# Side-chain substitutions in a minibinder against RecR

The starting design was a helical minibinder of 93 residues, modelled with its first and third helices lying against recombination protein RecR from Bacteroidota.

Target sequence: MCEPQQDKSIICVVEDVRDVMAIENTSFFKGHYHVLGGKISPIDGIGPHDLNINSLVEKVKSGDVSEIIFALSSTMEGDTTNFYIFKQIQDYNITTSTIARGISIGDELEYTDEVTLGRSIVNRVPFESSLKL

Starting binder sequence: SEFERELGIAERMLRRAMRWVKELLRLIKKNGGSKRLERKAKKIRRKLRRVAKKAKKAKTVRQALRLQREVKNLMKQIPDGMIEIAEEVEAND

Predicted complex (target, then binder):
Amino acid sequence: MCEPQQDKSIICVVEDVRDVMAIENTSFFKGHYHVLGGKISPIDGIGPHDLNINSLVEKVKSGDVSEIIFALSSTMEGDTTNFYIFKQIQDYNITTSTIARGISIGDELEYTDEVTLGRSIVNRVPFESSLKL
Amino acid sequence: SEFERELGIAERMLRRAMRWVKELLRLIKKNGGSKRLERKAKKIRRKLRRVAKKAKKAKTVRQALRLQREVKNLMKQIPDGMIEIAEEVEAND
Repeated sequence: MCEPQQDKSIICVVEDVRDVMAIENTSFFKGHYHVLGGKISPIDGIGPHDLNINSLVEKVKSGDVSEIIFALSSTMEGDTTNFYIFKQIQDYNITTSTIARGISIGDELEYTDEVTLGRSIVNRVPFESSLKL
Repeated sequence: SEFERELGIAERMLRRAMRWVKELLRLIKKNGGSKRLERKAKKIRRKLRRVAKKAKKAKTVRQALRLQREVKNLMKQIPDGMIEIAEEVEAND
């Protein structure tokens, strides 16, 4: 059964299903994914309610989640999306983190070298510490 | 030295925060953000400029760490403005 090999308490939050494939190819991550379907973007007319954010918050409320890993691109839109989600979940007893600074600012995960992406997951940092980067 | 390291972090955060607030102001102009939001964004920019002046005069690790905290608190306010504009555009679609 595939479920016992996945850590159901750890959710990696990604923009797009292609990001899931990129992270799976690293073999470094054994948890679940949550695909937002985009990022908050005033330029593109994409607001918080256009994305799968409420369903993520409901998963956190259920109490079965121990960690949320943000794996969005390091753009202003990605950071805005991360912050919006963090505000919704910060009061629950969970760890929030973001992938490490091995990925160039603005790059999409699917174009990142497999080894570099895998290391960024292993070396992920607490979300609020990422503001210092 | 520890001072130079912590001051460097504060200066890096400050540059990032300034880029963010400038982008927010650009989006307010382009997408029709409220005058209230524009005034708030300009106030954040003014406060970041004051932190930049303090950073030029900083001499101790304690001062550098205080600057980091000031920038972090201001940075957290900028995404709220971005979200407000995005919600207004979303509502008009």

Along binder helix 1, Ile9 and Met13 met the target's C-terminal end, Arg16 formed a salt bridge with target Asp79, Trp20 and Glu23 rested against target Met76, and Leu27 reached target Ile43. Along helix 3, Lys76 and Pro79 lay against target Phe83, Asp80 paired with target Lys87, and Ile83 met target Thr80 and Tyr84. Binder Met82, Ile85 and Ala86 gathered around target Pro42, while Glu90 lay beside target Gly47, His49 and Asp50.

All structures and effects on binding described here were computed, not measured. Each mutant carried one substitution in the binder and was compared with the baseline, the best design up to that point.

## 1. Arg26→Glu

Replacing Arg26 in helix 1 with glutamate left the predicted stability of the complex about the same. The arginine had only grazed target Ile43, and the glutamate made no consistent target contact. Such a peripheral position apparently accepted either charge. The starting design remained the baseline.

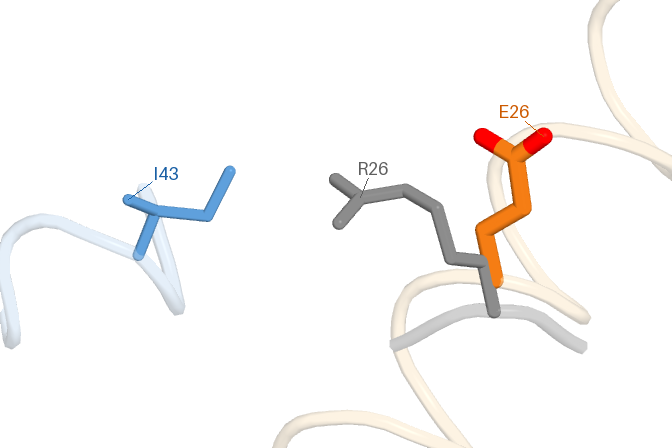
Arg26→Glu beside target Ile43, with the old side chain in gray, the new one in orange and target residues in blue. In every panel, a dashed line is a polar contact in that particular model; the discussion ignores those that don't recur across predictions.

## 2. Asn31→Leu

The Asn31→Leu substitution in helix 1 was predicted to stabilize the complex greatly. Asparagine had scarcely reached target Pro42, whereas leucine settled against it, as did binder Leu27. Some contacts disappeared elsewhere, including that of binder Met13 with target Leu131. Covering the proline ring with nonpolar side chains probably outweighed those losses, and this mutant became the baseline.

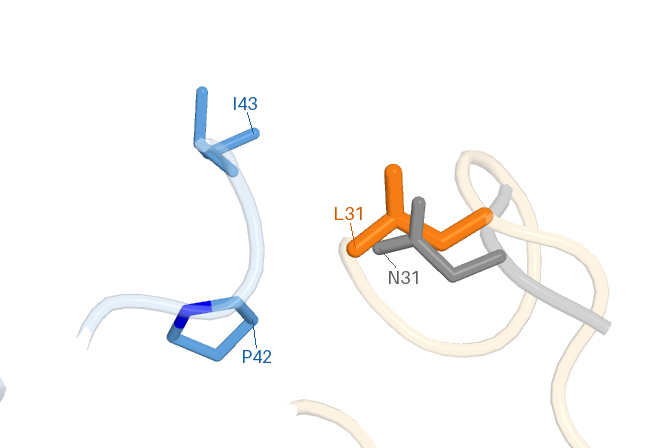
Asn31→Leu with target Pro42 and Ile43.

## 3. Arg16→Lys

With lysine in place of Arg16 in helix 1, the complex was predicted to be about as stable as before. In the baseline, arginine donated a hydrogen bond to the backbone of target Ser130; lysine instead formed a salt bridge with target Asp79. One polar interaction seemed to compensate for the other. Arginine was retained.

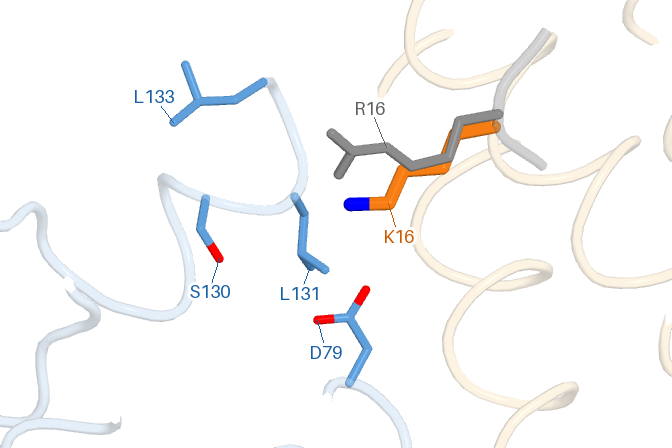
Arg16→Lys with target Asp79, Ser130, Leu131 and Leu133.

## 4. Ala86→Phe

Ala86→Phe, in helix 3, was predicted to destabilize the complex. Alanine had rested on target Pro42, and phenylalanine extended the contact to target Gly45, Ile46, Gly47 and Pro48. However, binder Leu27, Glu87 and Val89 lost their respective contacts with target Pro42, Pro48 and Gly45. The ring may have made room for itself at its neighbors' expense, and it was not kept.

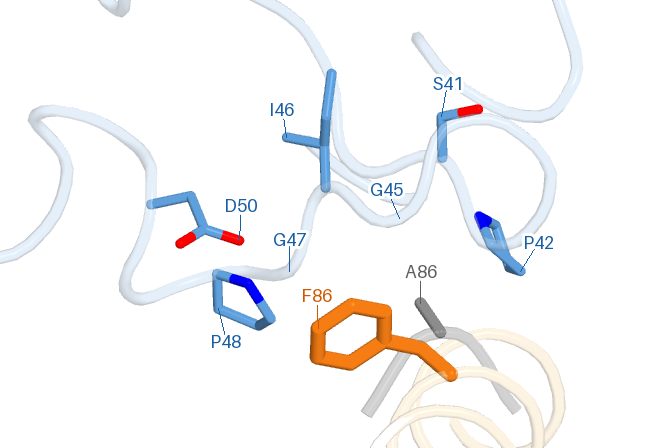
Ala86→Phe beside target Pro42 and the stretch from Gly45 to Pro48.

## 5. Glu90→Tyr

A less stable complex was predicted when Glu90, near the end of helix 3, became tyrosine. Glutamate had formed hydrogen bonds with target His49 and the backbone of target Gly47, although it sat near the like charge of target Asp50. Tyrosine only brushed target Gly45 and Asp50, and binder Glu87 and Val89 lost contacts. Any relief of repulsion was apparently outweighed by the poor fit of the ring. The baseline stood.

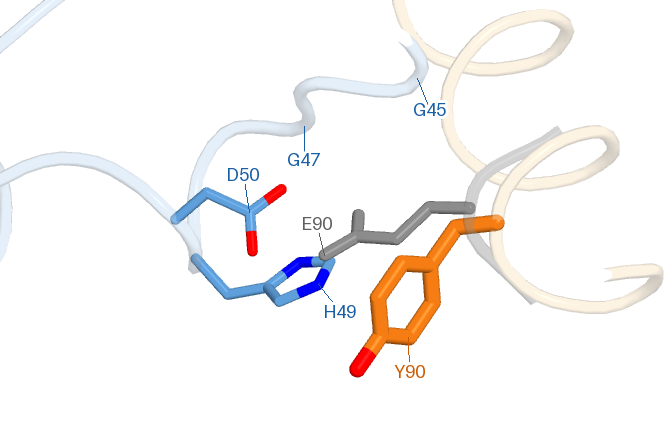
Glu90→Tyr with target Gly45, Gly47, His49 and Asp50.

## 6. Ile83→Leu

Changing Ile83 in helix 3 to leucine was predicted to destabilize the complex severely. Isoleucine had nestled among target Ile40, Pro48, Thr80 and Tyr84, but the mutant could not be placed reliably on the target. Because the two side chains have the same size and differ in branching, the result suggested a site sensitive to shape. Isoleucine stayed.

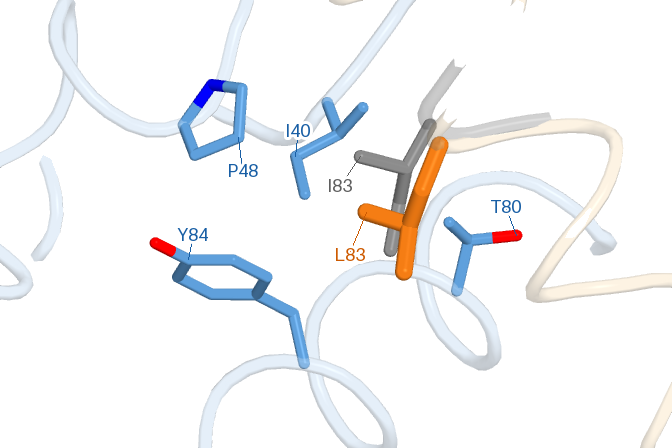
Ile83→Leu with target Ile40, Pro48, Thr80 and Tyr84.

## 7. Ala86→Trp

Tryptophan in place of Ala86 destabilized the modelled complex. Like phenylalanine, it spread from target Pro42 across the stretch from Gly45 to Pro48. Meanwhile binder Leu27, Ile83 and Glu87 lost contact with target Pro42, Tyr84 and Pro48, respectively. Both aromatic mutants suggested that a small residue here allowed the surrounding side chains to seat properly, and alanine was kept.

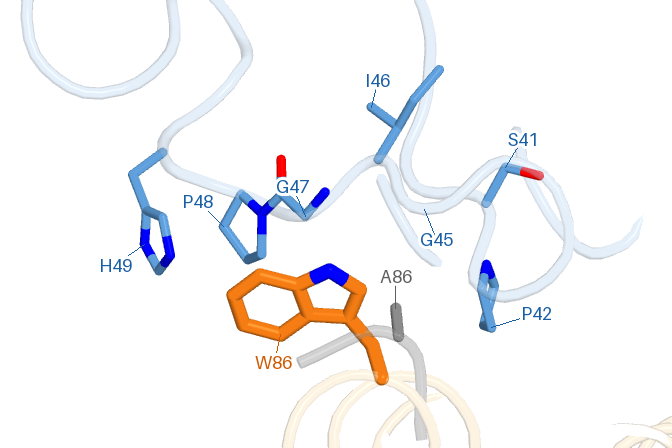
Ala86→Trp beside target Ser41, Pro42 and the stretch from Gly45 to His49.

## 8. Ile83→Ser

For Ile83→Ser, the prediction was a large destabilization. No dependable binding arrangement emerged, so the new contacts could not be read. A short, polar serine would be expected to leave the largely nonpolar site between target Ile40, Pro48, Thr80 and Tyr84 poorly filled. The baseline was unchanged.

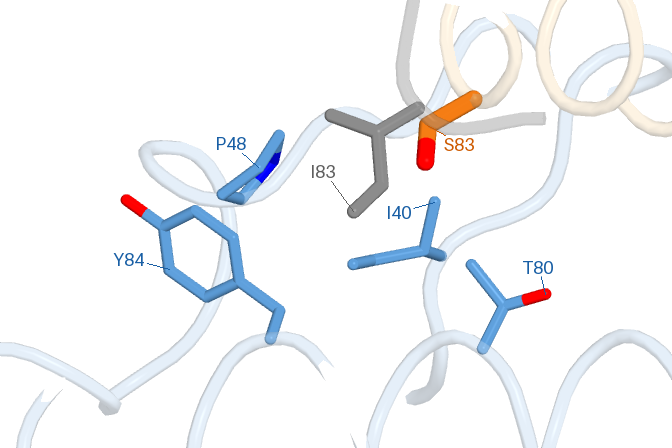
Ile83→Ser, with the mutant laid onto the baseline's pose, among target Ile40, Pro48, Thr80 and Tyr84.

## 9. Lys72→Thr

Lys72→Thr, in helix 3, was predicted neither to stabilize nor to destabilize the complex appreciably. Lysine had lain against target Leu131, which the shorter threonine hardly reached. That contact therefore seemed to contribute little. The substitution was not carried forward.

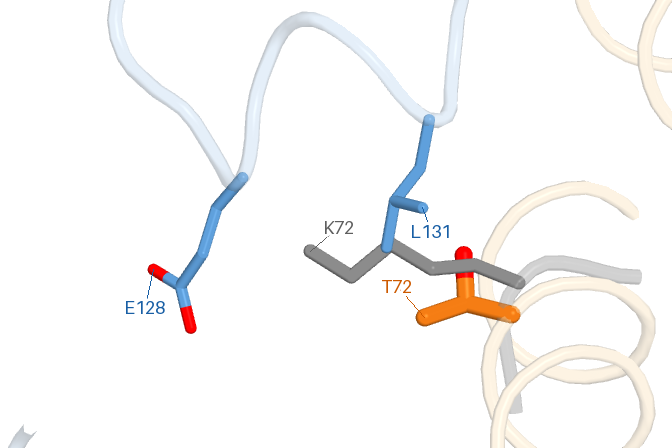
Lys72→Thr with target Glu128 and Leu131.

## 10. Met13→Asp

Aspartate in place of Met13 in helix 1 was predicted to destabilize the complex strongly. Methionine had rested along target Lys132, whereas aspartate made only glancing contact with target Leu133. Binder Trp20 gained a contact with target Thr75, but binder Lys76 lost its salt bridge to target Glu128 and binder Val89 left target Gly45. A short, charged side chain was probably a poor substitute for methionine against the hydrocarbon stem of the target lysine. Methionine was retained.

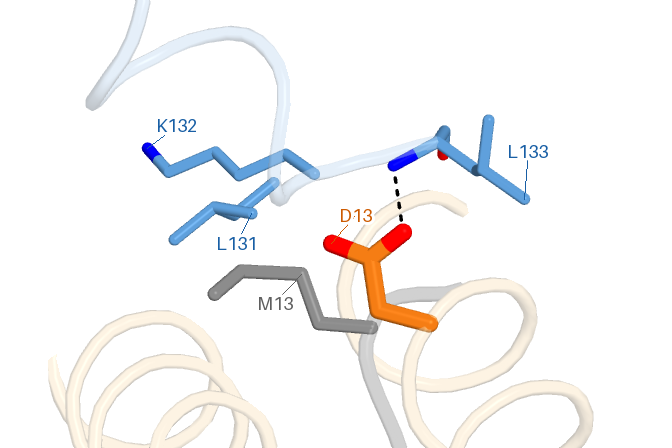
Met13→Asp with target Leu131, Lys132 and Leu133.

## 11. Arg16→Thr

The computed complex was greatly destabilized by Arg16→Thr. Arginine had reached the backbone of target Ser130, while the mutant's position on the target was too uncertain to interpret. Since lysine had been tolerated, this position probably needed length, positive charge or both, and threonine offered neither. Arginine remained in the baseline.

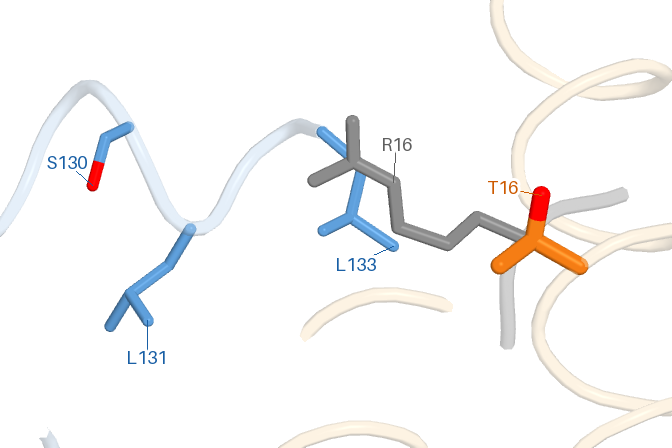
Arg16→Thr with target Ser130, Leu131 and Leu133.

## 12. Glu90→Val

Substituting valine for Glu90 was predicted to stabilize the complex. Valine gave up the glutamate's hydrogen bonds and only skimmed target Gly45, Ile46, Gly47 and Asp50, while binder Val89 loosened from target Gly45. New contacts thus did not explain the gain. More plausibly, valine removed the repulsion from target Asp50 without the bulk of tyrosine. This mutant, which also carried Leu31, became the baseline.

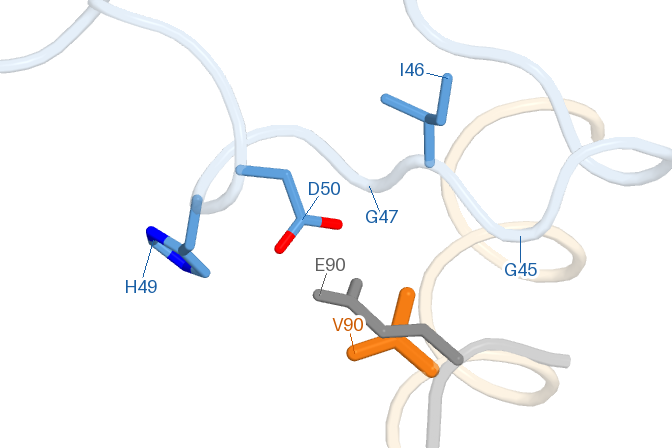
Glu90→Val with target Gly45, Ile46, Gly47, His49 and Asp50.

## 13. Pro79→Met

Pro79→Met, in helix 3, stabilized the predicted complex. Proline had contacted only target Phe83; methionine also reached target Asp79, Thr80 and Leu131. Binder Arg16 exchanged a salt bridge with target Asp79 for a hydrogen bond to the backbone of target Leu131. The gain may have come from fuller packing, from removing a proline that strained the helix, or from both. Met79 joined the baseline.

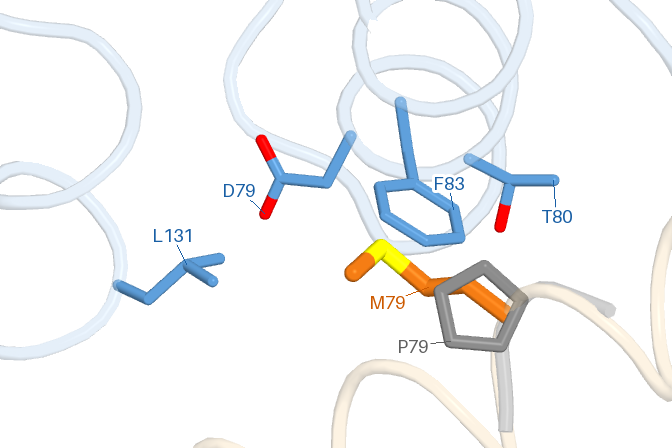
Pro79→Met with target Asp79, Thr80, Phe83 and Leu131.

## 14. Arg15→Lys

Predicted stability hardly moved when Arg15 in helix 1 became lysine. Neither side chain engaged the target consistently, and the positive charge was conserved. Binder Arg12 lost a hydrogen bond to the backbone of target Lys132, at no evident cost. The substitution was set aside.

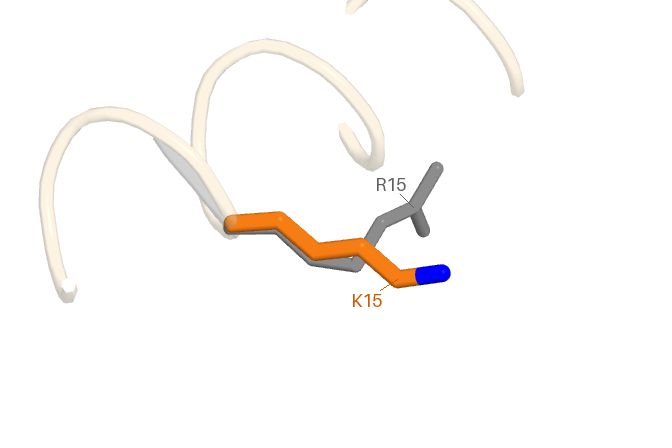
Arg15→Lys, with no target residue near enough to be drawn.

## 15. Met79→Leu

The Met79→Leu mutant roughly matched the baseline in predicted stability. Leucine kept the contacts with target Asp79, Thr80 and Phe83 but not Leu131, while binder Arg16 regained its interactions with target Asp79 and Ser130. Either nonpolar, helix-favoring residue apparently suited this position. Methionine was kept.

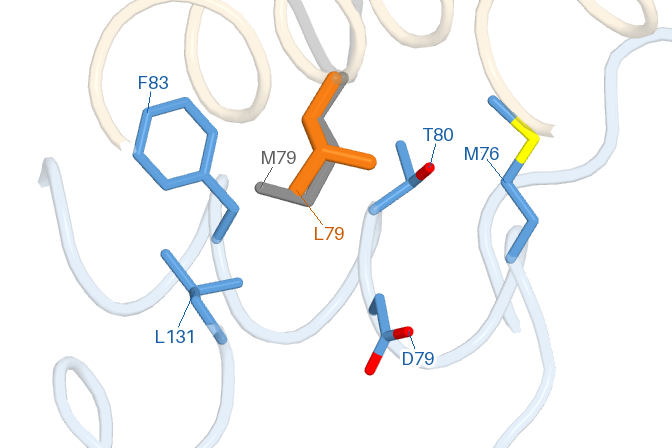
Met79→Leu with target Met76, Asp79, Thr80, Phe83 and Leu131.

## 16. Glu4→Arg

Glu4→Arg, near the start of helix 1, had no clear effect on computed stability. Neither residue made a lasting contact with the target, which probably explained why the charge could be reversed. The hydrogen bond from binder Arg12 to the backbone of target Lys132 again disappeared without apparent penalty. Glutamate stayed.

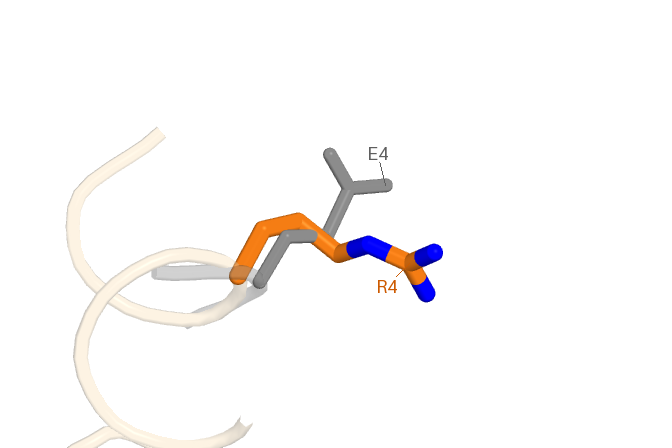
Glu4→Arg, with no target residue within drawing distance.

## 17. Val89→Met

Exchanging Val89 in helix 3 for methionine neither stabilized nor destabilized the modelled complex noticeably. In this baseline, valine lay at the fringe of target Pro42 and Gly45, and methionine only grazed that proline. The extra length found no substantial packing, and valine was retained.

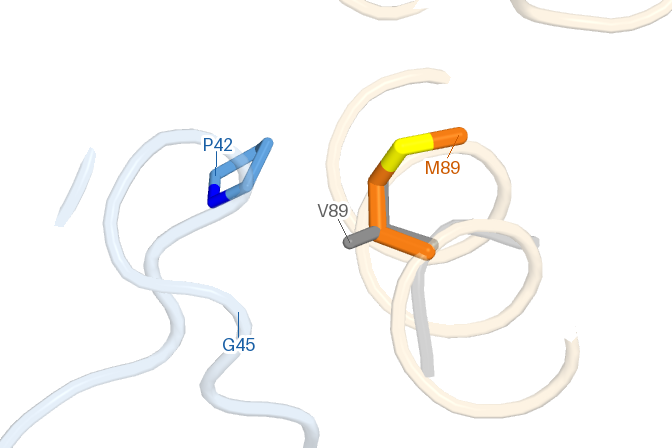
Val89→Met with target Pro42 and Gly45.

## 18. Lys76→Tyr

Tyrosine in place of Lys76 in helix 3 left predicted stability essentially unchanged. It preserved the packing against target Phe83 and Leu131 but lacked the salt bridge to target Glu128. Binder Lys72 lost its contacts with target Glu128 and Leu131, while binder Asp80 gained one with target Phe83. The salt bridges seemed dispensable, at least when an aromatic ring maintained the packing. Lysine was kept.

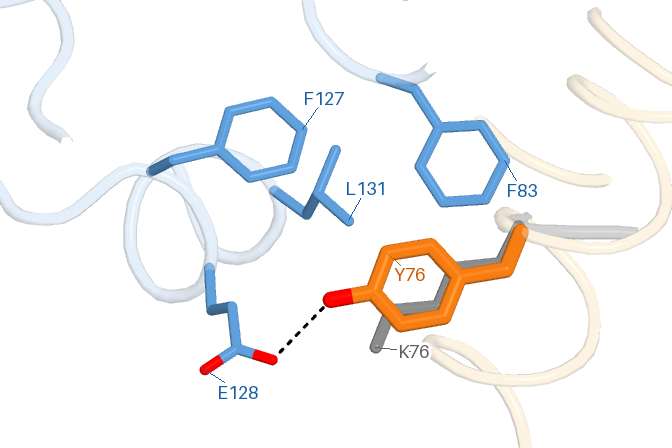
Lys76→Tyr with target Phe83, Phe127, Glu128 and Leu131.

## The resulting design and the target's preferences

The best design combined Asn31→Leu, Pro79→Met and Glu90→Val. It was predicted to form a far more stable complex than the starting design, and its interface was modelled with confidence.

Final binder sequence: SEFERELGIAERMLRRAMRWVKELLRLIKKLGGSKRLERKAKKIRRKLRRVAKKAKKAKTVRQALRLQREVKNLMKQIMDGMIEIAEEVVAND

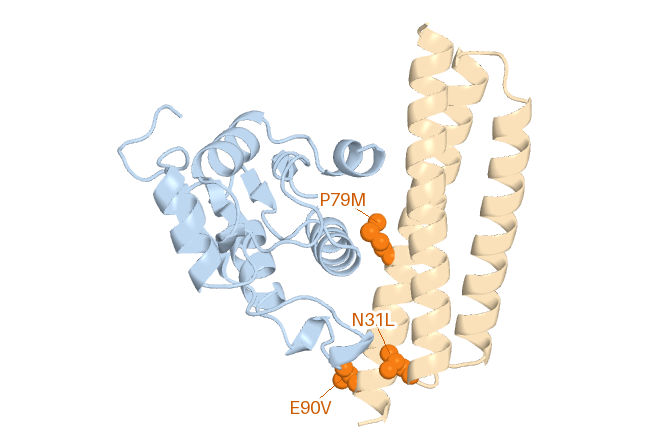
The whole final complex, with the target in pale blue, the binder in pale orange and the side chains that differ from the start as orange spheres.

The predictions favored nonpolar side chains of well-matched size and shape. Binder Leu27 and Leu31 covered target Pro42 and Ile43, with a small residue, Ala86, close against the same proline. Binder position 83 favored isoleucine against target Thr80 and Tyr84, and position 79 accepted methionine or leucine beside target Phe83. Binder Trp20 and Met82 against target Met76, and Asp80 paired with target Lys87, also belonged to the interface, although their importance was not tested.

Near the target's C-terminus, the predictions favored methionine at binder position 13 and a long, positive side chain at position 16. Beside target Asp50, they favored compact, uncharged valine at position 90. Binder positions 4, 15, 26, 72, 76 and 89 each tolerated the one alternative tried. The binder residues to avoid, on this computed evidence, were aspartate at 13, threonine at 16, asparagine at 31, proline at 79, leucine or serine at 83, large aromatic residues at 86, and glutamate or tyrosine at 90.